# A nanobody on the helix-and-strand face of a BFN domain

A phenylalanine stands out on one helix of this target, a large aromatic side chain with an aspartate directly after it in the sequence. It belongs to the BFN domain-containing protein from Coriobacteriaceae, and the binder examined here is a nanobody of 113 residues. The structures are computed models, and every statement about binding likewise rests on a computed prediction of the interface, not on a measurement.

Target sequence: MVRVDIETIVMATGSVPSLVVLRERASEADGGSTAPLRVLSIQTGPFEAAAISRGIEGVRGPRPITHDLFISTLAALGARLERVEINRVEAPIFYSRLIIARNRSEEIALDARPSDALALAVRSNAPIYVEDDVMNRASSAQRRTDEESRDEELDRFDRFAHTVTPDDF

Starting nanobody sequence: DVQLQASGGGSVQAGGSLRLSCVASQNISSFIGIGWYRQVPGSQRERVALIFLGRIYYAGSVEGRFTISRDNAKNSIYLQMNNLKPEDSAVYYCRAANRGDYWGQGTQVTVSS

Structure prediction before any mutation:
Amino acid sequence: MVRVDIETIVMATGSVPSLVVLRERASEADGGSTAPLRVLSIQTGPFEAAAISRGIEGVRGPRPITHDLFISTLAALGARLERVEINRVEAPIFYSRLIIARNRSEEIALDARPSDALALAVRSNAPIYVEDDVMNRASSAQRRTDEESRDEELDRFDRFAHTVTPDDF
Amino acid sequence: DVQLQASGGGSVQAGGSLRLSCVASQNISSFIGIGWYRQVPGSQRERVALIFLGRIYYAGSVEGRFTISRDNAKNSIYLQMNNLKPEDSAVYYCRAANRGDYWGQGTQVTVSS
């Protein structure tokens, strides 16, 4: 498994779906490496992307949302979220699990959608891991190697950047 | 409204290095694309480096010499420019996009031979 950080959270706009961009964290043991750090994009819904973004920014609404309540429930039961693992991909679907410590010697693994797992991780400052196989398969599947694909991506960015309406907020 | 403040430009001898910085007025984790552009008088503004949906793109003329990076905690975007050449002299602009297209005011880079 490799450790990742959330780099970007996109809520759907025009031609861009809602997604979360995860970037491999540089290992201090590999300090001299010049290889590009791998990136993984996971498509999610706009409500789910907003929940993750809210957790990162520490935005508090008037009432706790489900993810806030989940963390409070763990604490009330004497448990905590130790880490999140994105452990399997069957494209385009990613699978994850919550690793919950009930006491100092016991861990419980619960299946979760990546969007929920990430929303919980940011609220508890839990580390996020991705299986190497998942990172390699997803990174390779999303990579574009020919110059025409690269130019198309750059044109897509320029088109997106020029698509502005007052109601897109 | 998003404001971008670019800095770090200056004069340097060929072969030298500069590090450009751009500070955003709000959290940059929400920006789908962040990048650096440059403009020489009499020419159109050209893309130098871009992070778009986590993918990093460089202009061929700077690949291997320039490195774009970001620090979400500091709301900052950087361009490390190494092995500078006189043809890199330009006004450098940072750009950020999400629901709008935002540009910094620019910072002058001058490379003397």

Both chains are numbered sequentially from their first residue, so the nanobody numbers follow no antibody scheme.

The phenylalanine is F157, and in the starting model the binder's L50, F52, R95 and A97 all pack against it. R47 and R95 of the binder also form salt bridges with the neighbouring D158. Beyond this helix lies a target strand, where S29 of the binder pairs backbone to backbone with I9 and I32 rests on V10. The starting design is the first parent.

## CDR3 and CDR2 around the F157 helix

The first mutant carries D101W, in CDR3, and it is predicted to bind less well than the parent. In the parent, D101 packs on A161 of the target's helix. With tryptophan there, the model no longer settles on a reliable placement of the binder, so no new contact can be read. Tryptophan is far bulkier than aspartate, and crowding beside A161 is a possible reason. The parent is kept.

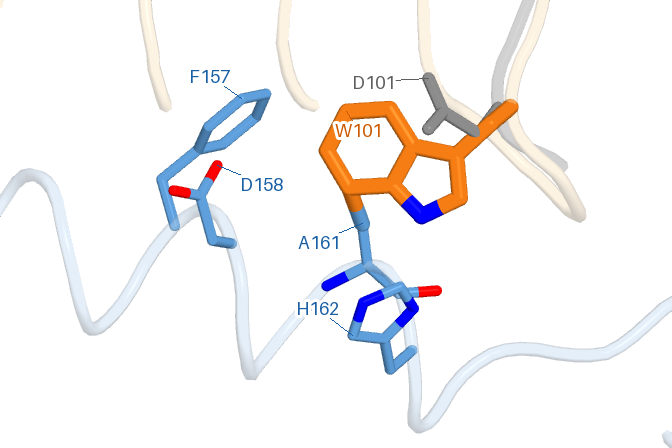
Close-up of D101W near target residues F157, D158, A161 and H162, with the old side chain gray, the new one orange and the target's residues blue. Only one of the repeated predictions is pictured each time, with dashes for its possible hydrogen bonds; the text follows the consensus of the predictions, so the two can differ.

The mutation L50E, in CDR2, is also expected to weaken binding. L50 packs on F157 in the parent, one greasy side chain against another. The mutant's binding position cannot be modelled with confidence. Glutamate probably suits this spot badly, since it sets a negative charge against an aromatic ring in a region that already holds the target's acidic E153 and D158. The starting design remains the parent.

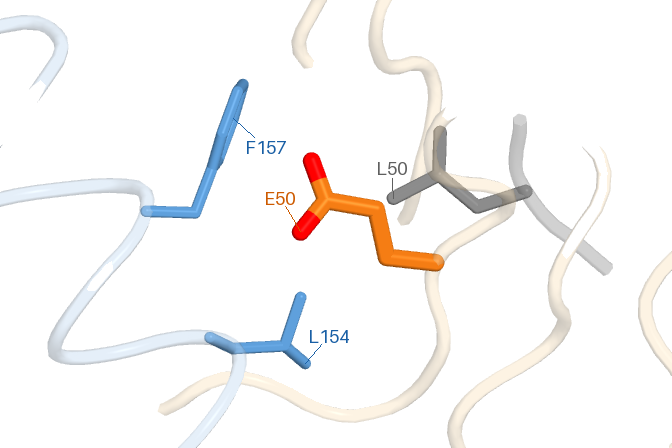
Close-up of L50E beside target residues L154 and F157.

Further along CDR2, R55Y makes the modelled interface deteriorate. The side chain of R55 hydrogen-bonds to the backbone of Q142, in a polar loop of the target. No dependable arrangement emerges for Y55. A bulky, rigid ring may be a poor stand-in for a long, flexible polar chain here. The mutation is not carried forward.

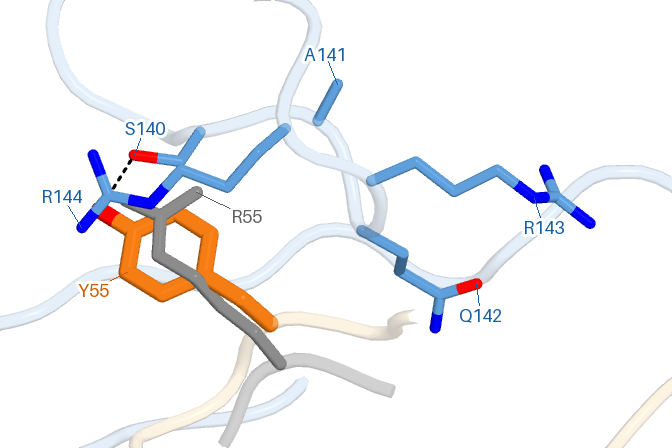
Close-up of R55Y at the target loop, with S140, A141, Q142, R143 and R144 drawn.

Next comes L53E, again in CDR2, and again the prediction is weaker binding than the parent's. L53 packs on L19, which lies on a target strand with V10 and V21 nearby. The mutant's pose is too uncertain to show where E53 would go. A charged side chain in place of leucine likely sits uneasily against such a hydrophobic surface. The parent is unchanged.

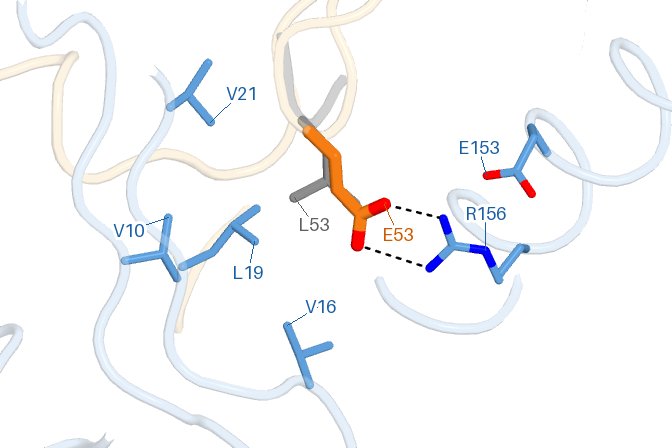
Close-up of L53E with target residues V10, V16, L19, V21, E153 and R156.

Y102K returns to CDR3, and this mutant too is predicted to fall short of the parent. Y102 has no lasting contact with the target to begin with, and the model gives no trustworthy position for K102. The contacts therefore do not explain the result. The mutation is set aside.

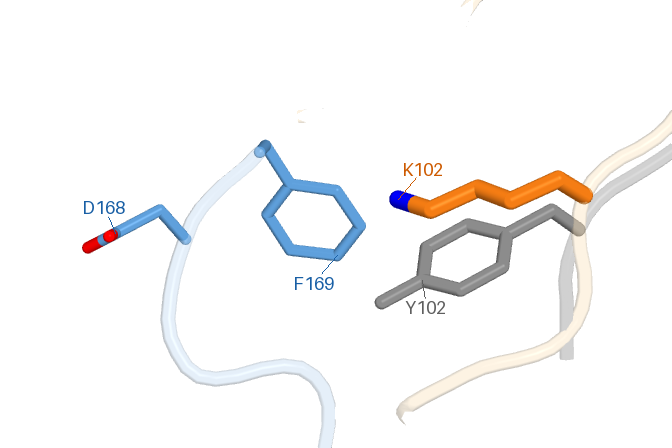
Close-up of Y102K near target residues D168 and F169.

With G54E, in CDR2, the modelled interface is worse than the parent's. G54 reaches the target through its backbone, which hydrogen-bonds to R23. The mutant yields no firm placement. Glutamate's negative charge might seem a match for R23, but glycine has no side chain at all, and the added bulk may be what this close approach cannot accommodate. The parent stands.

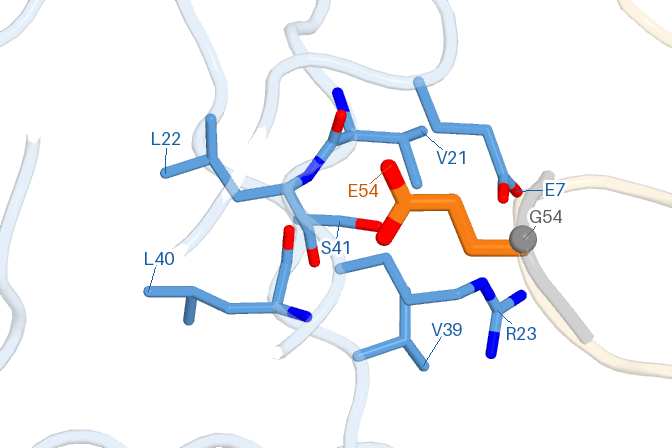
Close-up of G54E, laid onto the earlier design's pose, with target residues E7, V21, L22, R23, V39, L40 and S41.

F52A, also in CDR2, is predicted to weaken binding. F52 packs on E153, R156 and F157 of the target's helix, a broad contact for one side chain. Once it is cut back to alanine, the model cannot commit to a binding arrangement. The likely cost is the lost aromatic surface, since alanine is too small to cover the same ground. F52 is retained.

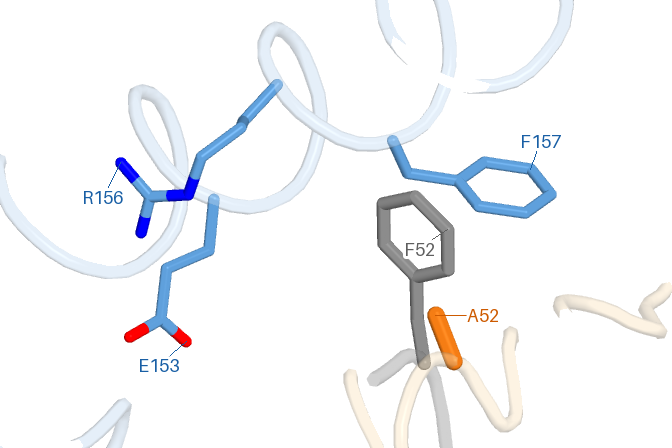
Close-up of F52A beside target residues E153, R156 and F157.

## CDR1 along the I9 strand, and the loop at Q142

In CDR1, the mutation F31I lowers the predicted binding relative to the parent. F31 comes only marginally close to the target's T8, and the mutant has no reliable pose to compare. Isoleucine is hydrophobic too, but smaller and not aromatic. With so slight a contact at the outset, the model offers little explanation for the loss. F31 stays.

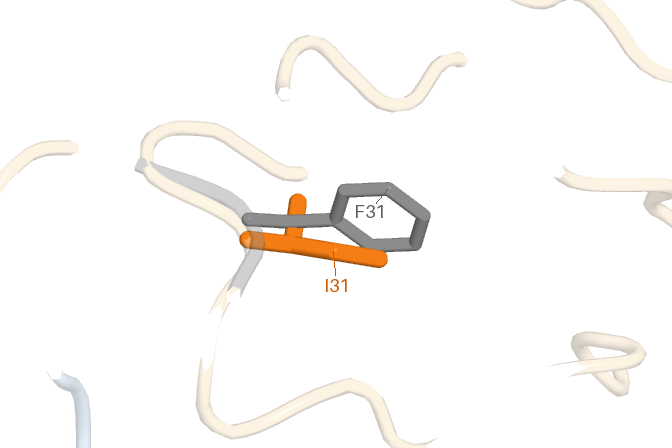
Close-up of F31I, where no target residue is close enough to be drawn.

S29T, two positions earlier in CDR1, is predicted to strengthen binding. S29 pairs with the target's I9 through backbone hydrogen bonding, and T29 does the same, so the main contact is unchanged. Threonine adds one methyl group while staying polar, and that small gain in surface may help, though the contacts do not prove it. This mutant becomes the parent.

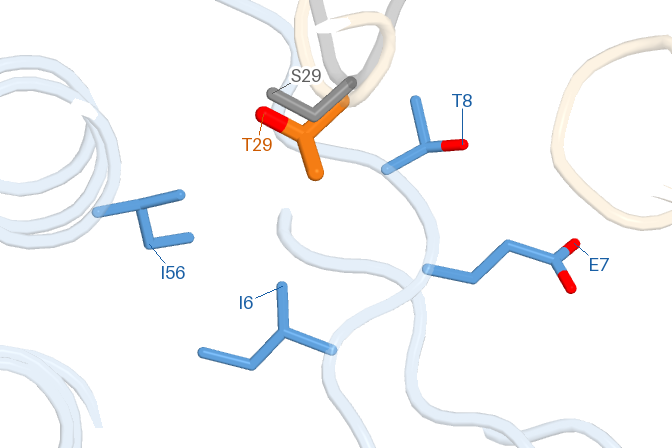
Close-up of S29T with target residues I6, E7, T8 and I56.

R55Q revisits the CDR2 position facing the polar loop, and the modelled interface improves on the new parent. The hydrogen bond from R55 to the backbone of Q142 gives way to one between Q55 and the target's S140. Next door, the binder's own I56 gains a backbone hydrogen bond to Q142. A compact, flexible, uncharged polar side chain seems to fit this loop better than a long charged one or a bulky ring. Q55 is carried forward with T29.

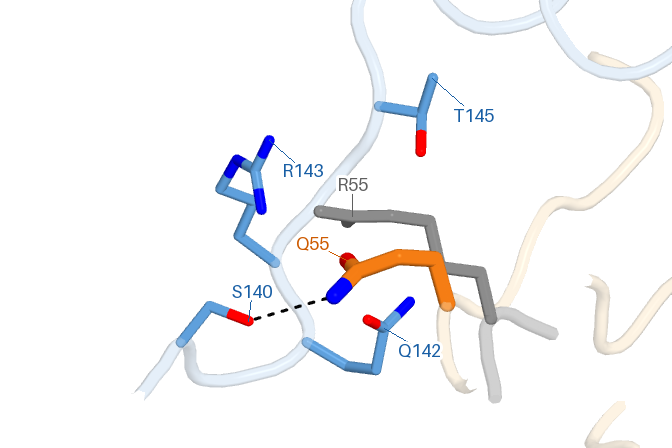
Close-up of R55Q at target residues S140, Q142, R143 and T145.

## CDR1 and CDR3 together

The triple mutant T29I+I32F+A97Y changes two CDR1 positions and one in CDR3, and it is predicted to bind better than its parent. T29 packs on T8, whereas I29 spreads over the target's I6, T8, I9 and I56, keeps the backbone pairing with I9 and adds a backbone hydrogen bond to T8. At position 32, isoleucine touches V10 and F160, while phenylalanine touches V10 alone. Y97 packs on V164, where A97 packed on F157.

R99 also gains a hydrogen bond to the backbone of M11. In exchange, L50 loses its packing on L154, Y57 its hydrogen bond to E153, and Y58 its backbone hydrogen bond to R150. Added hydrophobic surface may outweigh these losses, but the mutations arrive together and their shares cannot be separated. All three join the parent.

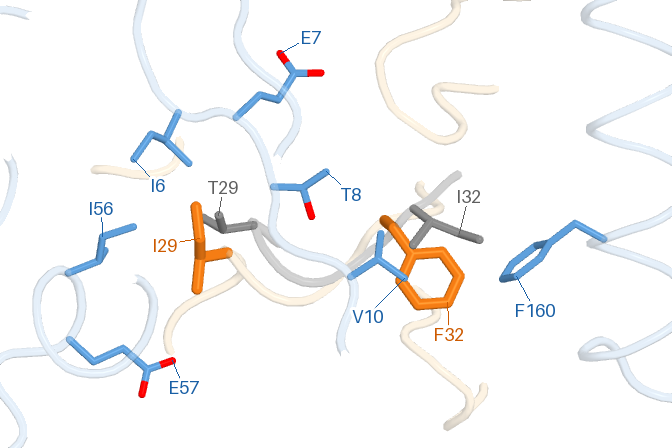
Close-up of T29I and I32F with target residues I6, E7, T8, V10, I56, E57 and F160.

N27V+F32Y+R99Y again combines CDR1 with CDR3, and the modelled interface deteriorates badly. The whole binder shifts on the target. N27 loses its packing on E57, F32 its packing on V10, and neither replacement finds a steady partner. R99 gives up both its hydrogen bond to the backbone of M11 and its packing on T13, and Y99 packs on P166 instead. F31's backbone hydrogen bond to T8 disappears as well, while Y97 gains contact with F157. Which mutation drives the shift cannot be told. The parent is retained.

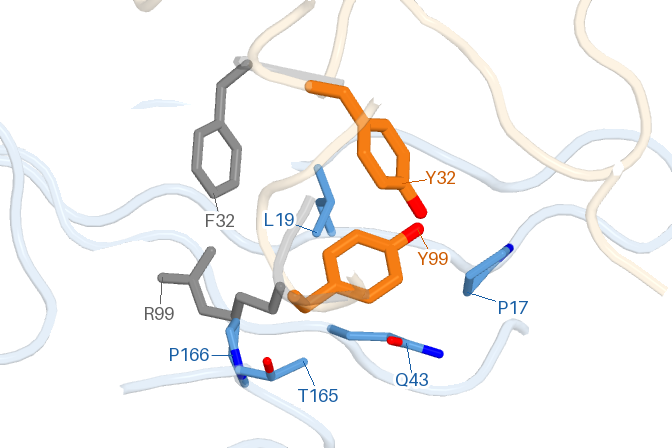
Close-up of R99Y and F32Y, the old binder laid onto the new pose, with target residues P17, L19, Q43, T165 and P166.

In CDR3, R95Y is predicted to weaken binding. The salt bridge to D158 seen in the starting model is already absent from the current parent, where R95 has no steady contact, and Y95 finds none either. The visible change is indirect: R99 loses its hydrogen bond to the backbone of M11. That accounts for the result only in part. R95 remains.

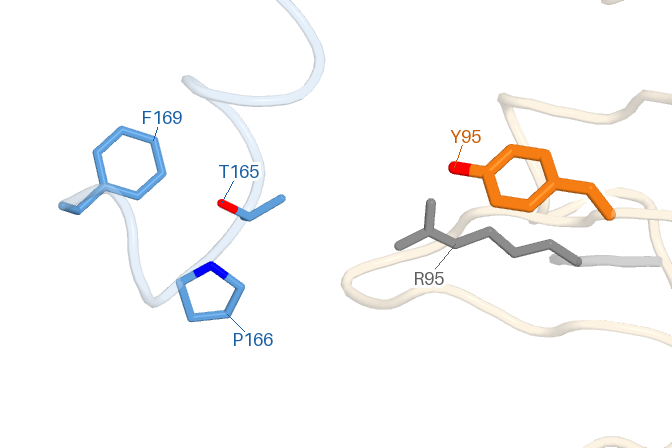
Close-up of R95Y near target residues T165, P166 and F169.

## CDR1 and CDR2 at the T8–V10 strand

I29P+Y57L+Y58F joins one CDR1 mutation to two in CDR2, and predicted binding drops sharply. In the parent, I29 packs on I6, T8, I9 and I56 of the target and hydrogen-bonds through its backbone to T8 and I9. Y57 packs on E153 and L154, while Y58 has no steady contact. The mutant cannot be placed with confidence. Proline is a doubtful choice where the backbone pairs with a strand, but the three changes are not isolated from one another. None is kept.

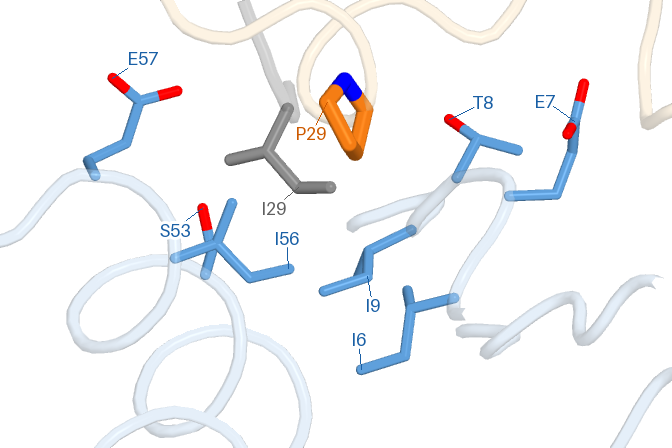
Close-up of I29P with target residues I6, E7, T8, I9, S53, I56 and E57.

F32N, in CDR1, brings another large predicted loss. N32 still packs on V10, as F32 does, but the surroundings suffer: I29 no longer packs on I9, and R99 loses both its hydrogen bond to the backbone of M11 and its packing on T13. A small polar amide is probably a weaker partner for hydrophobic V10 than an aromatic ring. F32 holds its place.

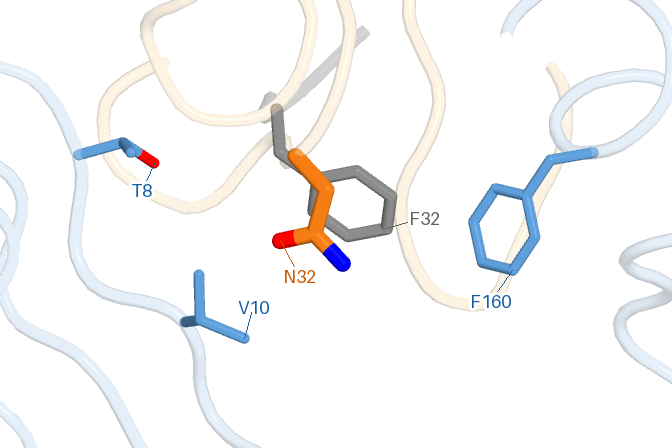
Close-up of F32N near target residues T8, V10 and F160.

The best design overall is therefore the parent that carries S29I, I32F, R55Q and A97Y relative to the start. Its predicted binding is far stronger than the starting design's, and its interface is modelled with confidence.

Best design sequence: DVQLQASGGGSVQAGGSLRLSCVASQNIISFFGIGWYRQVPGSQRERVALIFLGQIYYAGSVEGRFTISRDNAKNSIYLQMNNLKPEDSAVYYCRAYNRGDYWGQGTQVTVSS

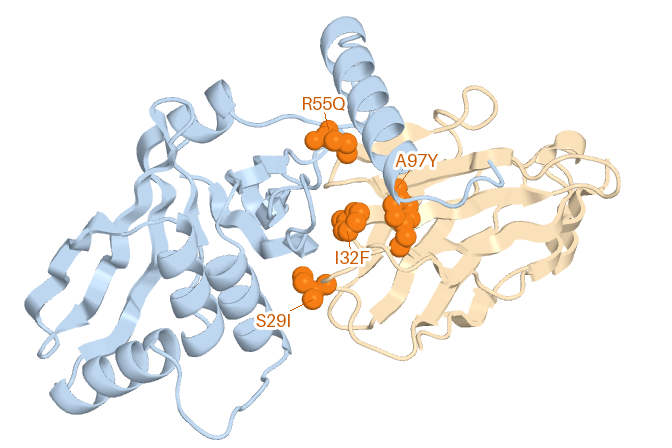
The whole complex, target pale blue and binder pale orange, with the side chains that differ from the start as orange spheres.

## What this target wants from a binder

Against the F157 helix, the predictions favor hydrophobic side chains at binder positions 50 and 52: leucine over glutamate at the first, phenylalanine over alanine at the second. Position 53, facing L19, likewise favors leucine over glutamate. Position 54 is best left as glycine, whose backbone meets R23.

Along the T8–V10 strand, position 29 needs backbone pairing with I9. Threonine is predicted to beat serine there, and isoleucine appears in the best design, though its own share is untested. Position 31 favors phenylalanine over isoleucine. Position 32 favors phenylalanine clearly over asparagine, while its advantage over isoleucine or tyrosine is entangled with other mutations.

At the S140–Q142 loop, position 55 favors glutamine over both arginine and tyrosine. In CDR3, the predictions favor keeping R95, D101 and Y102 over the replacements tried, even where the contacts do not say why. Y97 and R99 belong to the best design, but neither has been tested alone.

What the predictions advise against is negative charge on the hydrophobic patches, loss of aromatic surface at F157, and added bulk at position 54. Proline at position 29 also looks unpromising, with the caution that it was tried only in company.